Student: The target is tRNA (guanine(46)-N(7))-methyltransferase from an Actinomycetes bacterium.

Target sequence: MAVASLDEVWIFFPDPWPKQREQSRRLLRPEVVAQLAEVLKPGGCIRLATDIEDYWRKSADIIASSGFFAAPTVGRPEWRIETVFEKRGNAAGLPAVDMSFERL

Starting nanobody: QVQLVESGGGSVQAGGSLRLSCAASGTTSSIAIMGWFRQAPGKEREGVAALLVEVEFPYYADSVKGRFTVSLDNAKNTVYLQMNSLKPEDTALYYCAASKYDSKHLLRPSAYDYWGQGTQVTVSA

Computed backbone of the complex, before any changes:
Amino acid sequence: MAVASLDEVWIFFPDPWPKQREQSRRLLRPEVVAQLAEVLKPGGCIRLATDIEDYWRKSADIIASSGFFAAPTVGRPEWRIETVFEKRGNAAGLPAVDMSFERL
Amino acid sequence: QVQLVESGGGSVQAGGSLRLSCAASGTTSSIAIMGWFRQAPGKEREGVAALLVEVEFPYYADSVKGRFTVSLDNAKNTVYLQMNSLKPEDTALYYCAASKYDSKHLLRPSAYDYWGQGTQVTVSA
């Protein structure tokens, strides 16, 4: 994959399947985040959206600790449509979180 | 519109711990980010830690990562900075700061509109 070739990487509602739960955690391991930083243009971003608190907290911490990204910002962009599952989670007090991390 | 009051500073030997508190009052429900800054004599004010209030996500300067922890008590409108494994180079006047707006630059003083008066932390060898 070419260096500094991408504007954005989107990680939306990662697969909750049990056998892939550990793989989702591996997808955002420090070495994966470093690879994403390598392919993203400066000023590009990682966009993360999920309702799984443990996942987004660990993922955000790894990205923020990598040294390649600015501090995250929070908010759902207008073009990311709220899902039915997300609406149920909001009503139950388990909302999805949208975070964005700018490549330095 | 927002007032911030720090407390909990003091003197401690290297390796010790202190917990700073920042009590917020006024229109605190509109605060998007809160930060901790420090300034040693003759140096520029530098960001130490910050918190995205809505999601309670902490962010740290590399120099304090693993030693300092920021947390929020929403019921008391108070943010804490737990400082462990303190070093002489942590000696500084510590400020609490807040903003009603998000920023990609959480550790820059320019991201913050409201500031406390500061509390002194002194770490002896």

Tutor: All structures and binding effects here are inferred by computation, not observed in experiments.

Student: Numbering sequentially along each chain, what does changing the binder's phenylalanine 57 to arginine do?

Tutor: It is predicted to impair binding severely. In CDR2, Phe57 rests against the target's Trp56, Ala60, Asp61, Ala64 and Pro72. With arginine, no reliable binding arrangement emerges. A flexible, charged chain probably replaces a ring poorly on this mostly nonpolar patch.

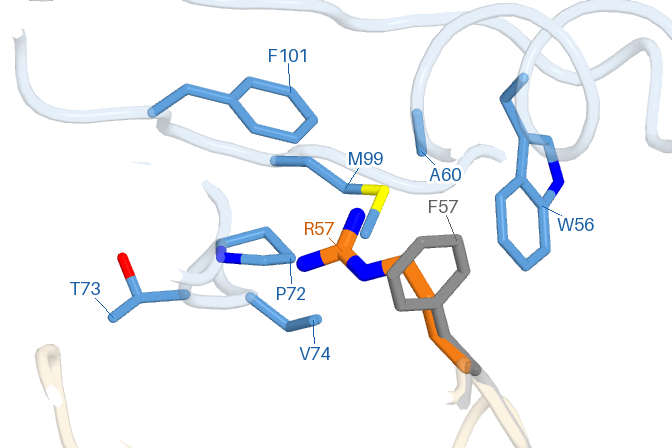
Phenylalanine 57 to arginine, overlaid on the earlier pose near target Trp56, Ala60 and Pro72, with the old side chain gray, the new orange and the target blue. Dashes in these pictures mark polar contacts in a single prediction; the text follows the consensus of the predictions, so the two can differ.

Student: What about leucine 52 to isoleucine, also in CDR2?

Tutor: Predicted binding improves, making this the running best. Leucine touches the target's Pro72, while isoleucine also reaches Val74. Branching nearer the backbone seems to suit this hydrophobic stretch of target loop.

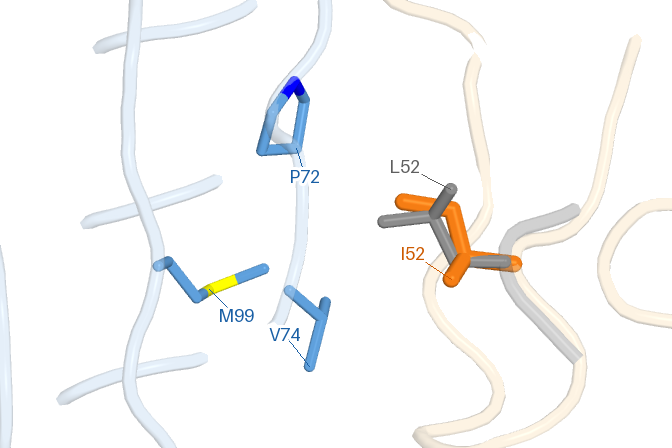
Leucine 52 to isoleucine, beside target Pro72 and Val74.

Student: Suppose we combine isoleucine 52 to leucine, tyrosine 59 to asparagine and aspartate 102 to histidine.

Tutor: Together they are predicted to impair binding greatly. In the running best, Ile52 meets the target's Pro72 and Val74, Tyr59 covers Ala64 and Ala71, and Asp102 grazes Val74. The variant cannot be placed confidently, and no single change can be blamed.

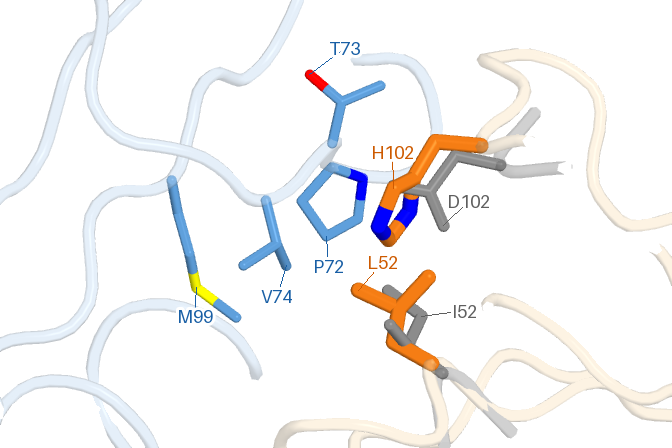
Isoleucine 52 to leucine and aspartate 102 to histidine, near target Pro72, Thr73 and Val74.

Student: And aspartate 102 to valine alone?

Tutor: That too is predicted to impair binding sharply, leaving no dependable pose. This CDR3 aspartate only brushes the target's Val74, so its contacts don't explain such a loss.

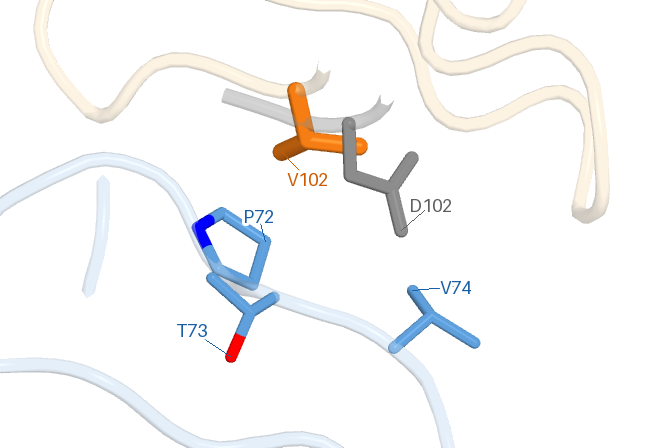
Aspartate 102 to valine, near target Pro72, Thr73 and Val74.

Student: How does isoleucine 52 to valine fare?

Tutor: The change is predicted to impair binding. Valine keeps the branching but is a carbon shorter, and firm contact with the target's Pro72 and Val74 fades to a light touch. Reach apparently matters too.

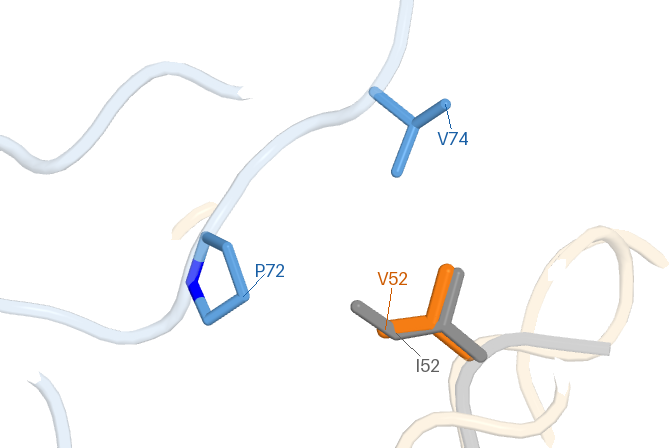
Isoleucine 52 to valine, beside target Pro72 and Val74.

Student: What happens with aspartate 102 to glutamine?

Tutor: It is predicted to improve binding and joins Ile52 in the running best. Where aspartate hardly meets the target's Val74, glutamine lies against Thr73 and Val74 and hydrogen-bonds to the Val74 backbone. Its longer, neutral side chain likely brings a polar group within range.

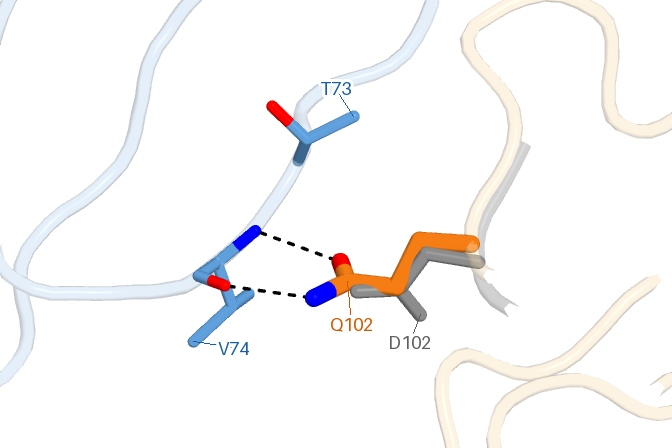
Aspartate 102 to glutamine, beside target Thr73 and Val74.

Student: Now take isoleucine 52 to phenylalanine, glutamine 102 to glutamate and lysine 104 to leucine together.

Tutor: The trio is predicted to impair binding heavily, and no credible pose remains. In the running best, Ile52 sits on the target's Pro72, Gln102 bonds to Val74, and Lys104 pairs backbones with Ala71 and forms a salt bridge with target Glu102. Phenylalanine adds bulk, glutamate lacks glutamine's hydrogen-bond donor, and leucine cannot form a salt bridge. Any of these could contribute.

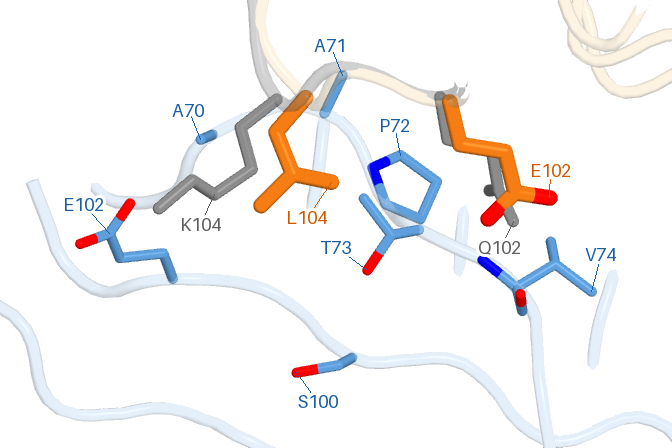
Lysine 104 to leucine and glutamine 102 to glutamate, overlaid on the earlier pose near target Ala71, Val74 and Glu102.

Student: What of phenylalanine 57 to tyrosine, serine 99 to asparagine and tyrosine 101 to glutamine?

Tutor: This combination is predicted to improve binding, and all three enter the running best. Phe57 at this stage contacts the target's Ala60, Asp61 and Pro72. Tyrosine packs against Trp56, Ala60 and Pro72, and hydrogen-bonds to the Asp61 side chain and the backbones of Ala60 and Asp61. The binder's Tyr59 also gains contact with Pro72.

Binder positions 99 and 101, in CDR3, make no lasting target contact before or after. The added hydroxyl is thus a plausible explanation, but its effect is not isolated.

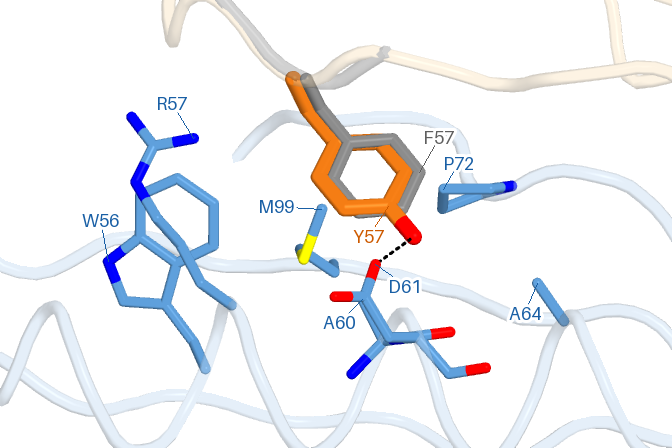
Phenylalanine 57 to tyrosine, among target Trp56, Ala60, Asp61 and Pro72.

Student: Where does isoleucine 52 to threonine lead?

Tutor: It is predicted to impair binding drastically. Threonine only skims the target's Pro72 and Val74, and the binder's Tyr59 loses its packing against Ala64 and Pro72. Threonine is short like valine but also polar, probably a further cost on this nonpolar surface.

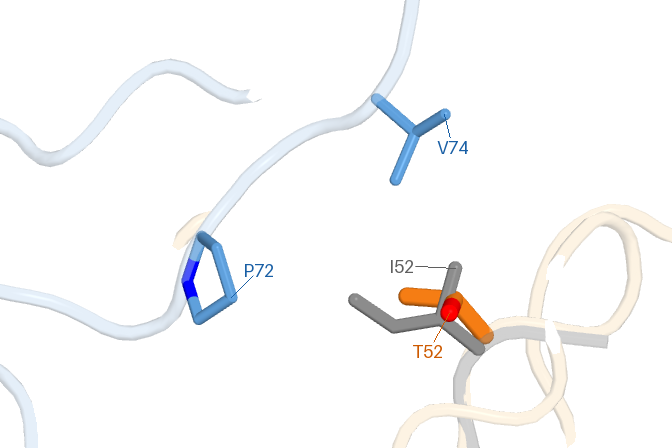
Isoleucine 52 to threonine, beside target Pro72 and Val74.

Student: And tyrosine 59 to isoleucine?

Tutor: The prediction is impaired binding. The CDR2 tyrosine spans the target's Ala64, Ala71 and Pro72, whereas isoleucine just brushes Ala71. The binder's Ile52 also loses its hold on Val74, as does Leu106 on Ala71. The broad ring may help seat the surrounding residues.

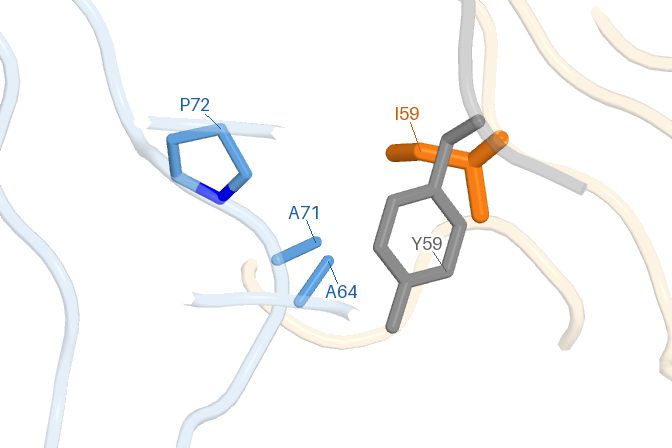
Tyrosine 59 to isoleucine, near target Ala64, Ala71 and Pro72.

Student: Does proline 58 to alanine matter?

Tutor: Predicted binding is essentially unchanged, so the running best keeps proline. This CDR2 residue only grazes the target's Arg57, and alanine makes no persistent contact, so there seems little to lose.

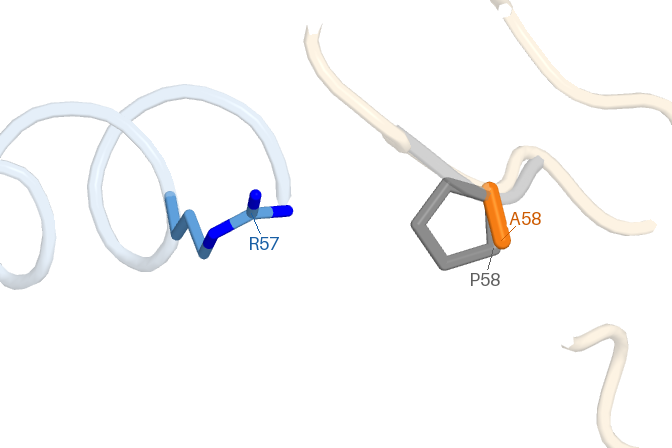
Proline 58 to alanine, near target Arg57.

Student: How about leucine 106 to phenylalanine, in CDR3?

Tutor: That is predicted to impair binding. Both side chains rest on the target's Ala71, but the binder's Tyr59 no longer packs against Pro72. The bulkier ring may disturb Tyr59 without adding a partner of its own.

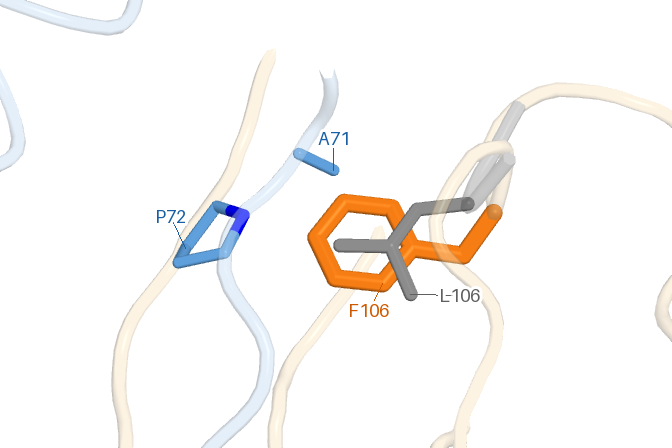
Leucine 106 to phenylalanine, beside target Ala71 and Pro72.

Student: And leucine 106 to methionine?

Tutor: Binding is predicted to stay about the same, and leucine is retained. Methionine keeps the contact with the target's Ala71, suggesting that a flexible nonpolar chain of similar size serves equally well.

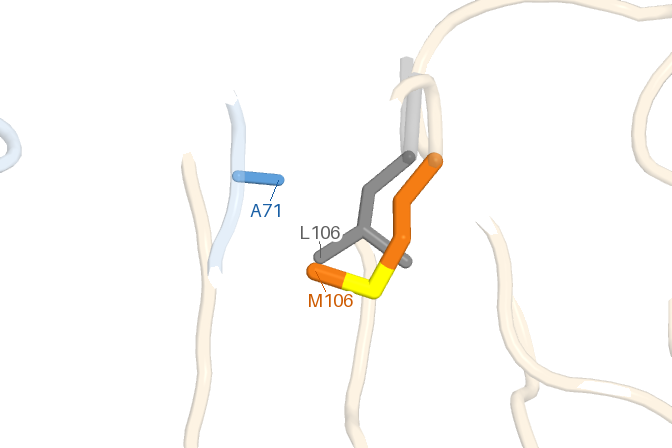
Leucine 106 to methionine, beside target Ala71.

Student: What follows from tyrosine 59 to proline?

Tutor: Proline is predicted to impair binding. It keeps none of tyrosine's steady contacts with the target's Ala64, Ala71 and Pro72. As with isoleucine, the side chain seems too compact to span them.

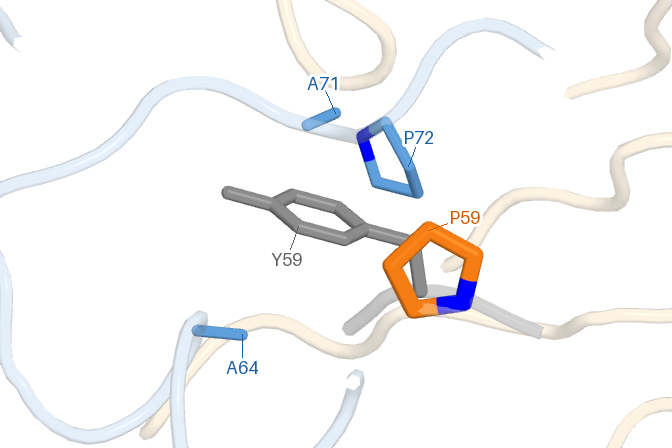
Tyrosine 59 to proline, near target Ala64, Ala71 and Pro72.

Student: What about tyrosine 57 to valine?

Tutor: This is predicted to impair binding badly. Valine still touches the target's Trp56, but the hydrogen bonds to Ala60 and Asp61 vanish, along with the packing on Ala60 and Pro72. The binder's Ile52 also slips from Val74, and Tyr59 from Pro72. Valine appears too small to fill the site.

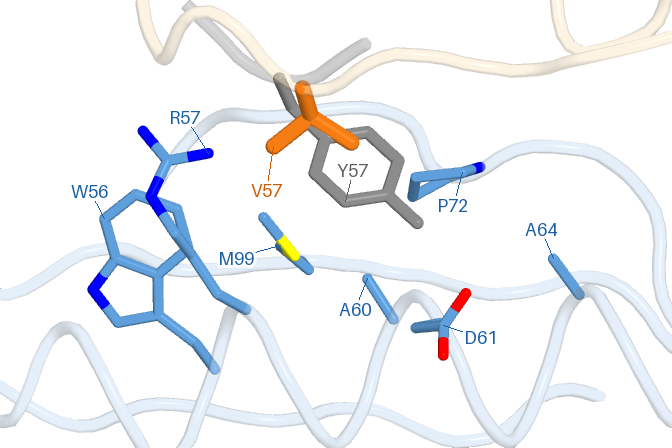
Tyrosine 57 to valine, among target Trp56, Ala60, Asp61 and Pro72.

Student: And tyrosine 57 to isoleucine?

Tutor: It is also predicted to impair binding, though less than valine. Of tyrosine's target contacts, only Trp56 survives, and the binder's Ile52 again loses Val74. Tyr59 keeps Pro72 this time, so the extra carbon may preserve some local fit.

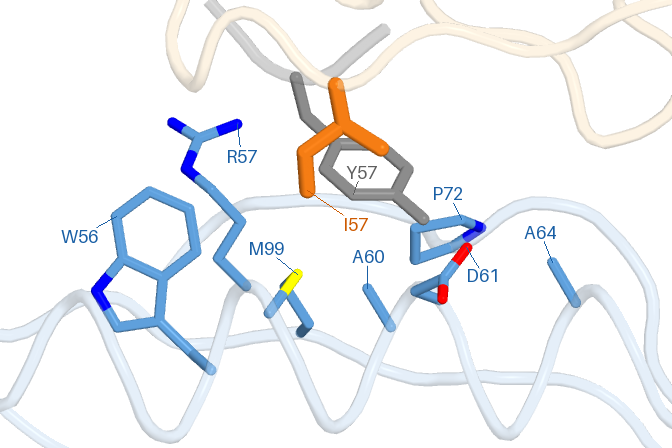
Tyrosine 57 to isoleucine, among target Trp56, Ala60, Asp61 and Pro72.

Student: Which design comes out best overall?

Tutor: The one carrying Ile52, Tyr57, Asn99, Gln101 and Gln102. It is predicted to bind far better than the starting nanobody, with a confidently modelled interface.

Its sequence: QVQLVESGGGSVQAGGSLRLSCAASGTTSSIAIMGWFRQAPGKEREGVAALIVEVEYPYYADSVKGRFTVSLDNAKNTVYLQMNSLKPEDTALYYCAANKQQSKHLLRPSAYDYWGQGTQVTVSA

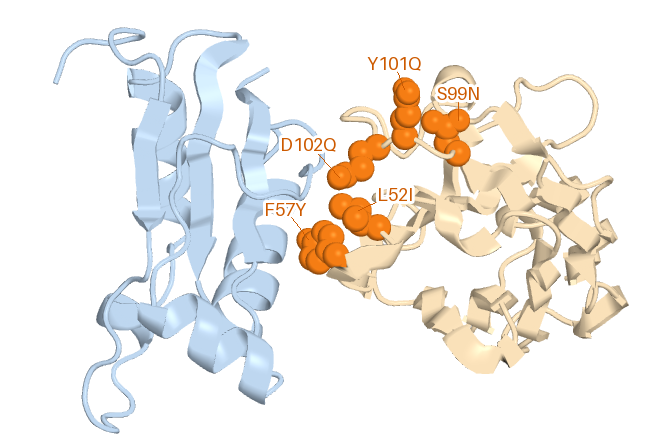
The final complex, with the target pale blue, the binder pale orange and side chains that differ from the start as orange spheres.

Student: So what does this target want from a binder?

Tutor: The predictions favor close nonpolar packing over the target's helix from Trp56 to Ala64 and its loop from Ala71 to Val74, supported by hydrogen bonds.

In the binder's CDR2, that means isoleucine at 52 to reach target Pro72 and Val74, an aromatic ring at 57, probably best as tyrosine bonding to target Ala60 and Asp61, and tyrosine's broad ring at 59. Binder Val55 packs against target Trp56, Val74 and Val97, and both it and binder Glu56 make backbone hydrogen bonds with target Arg57, though neither is varied here.

In CDR3, the predictions favor glutamine at 102 to engage the target's Val74 backbone, and leucine or methionine at 106. Binder Lys104 supplies a salt bridge to target Glu102, but is never changed alone.

They disfavor shorter or polar side chains at binder position 52, arginine or small aliphatic residues at 57, compact replacements at 59, valine at 102 and phenylalanine at 106.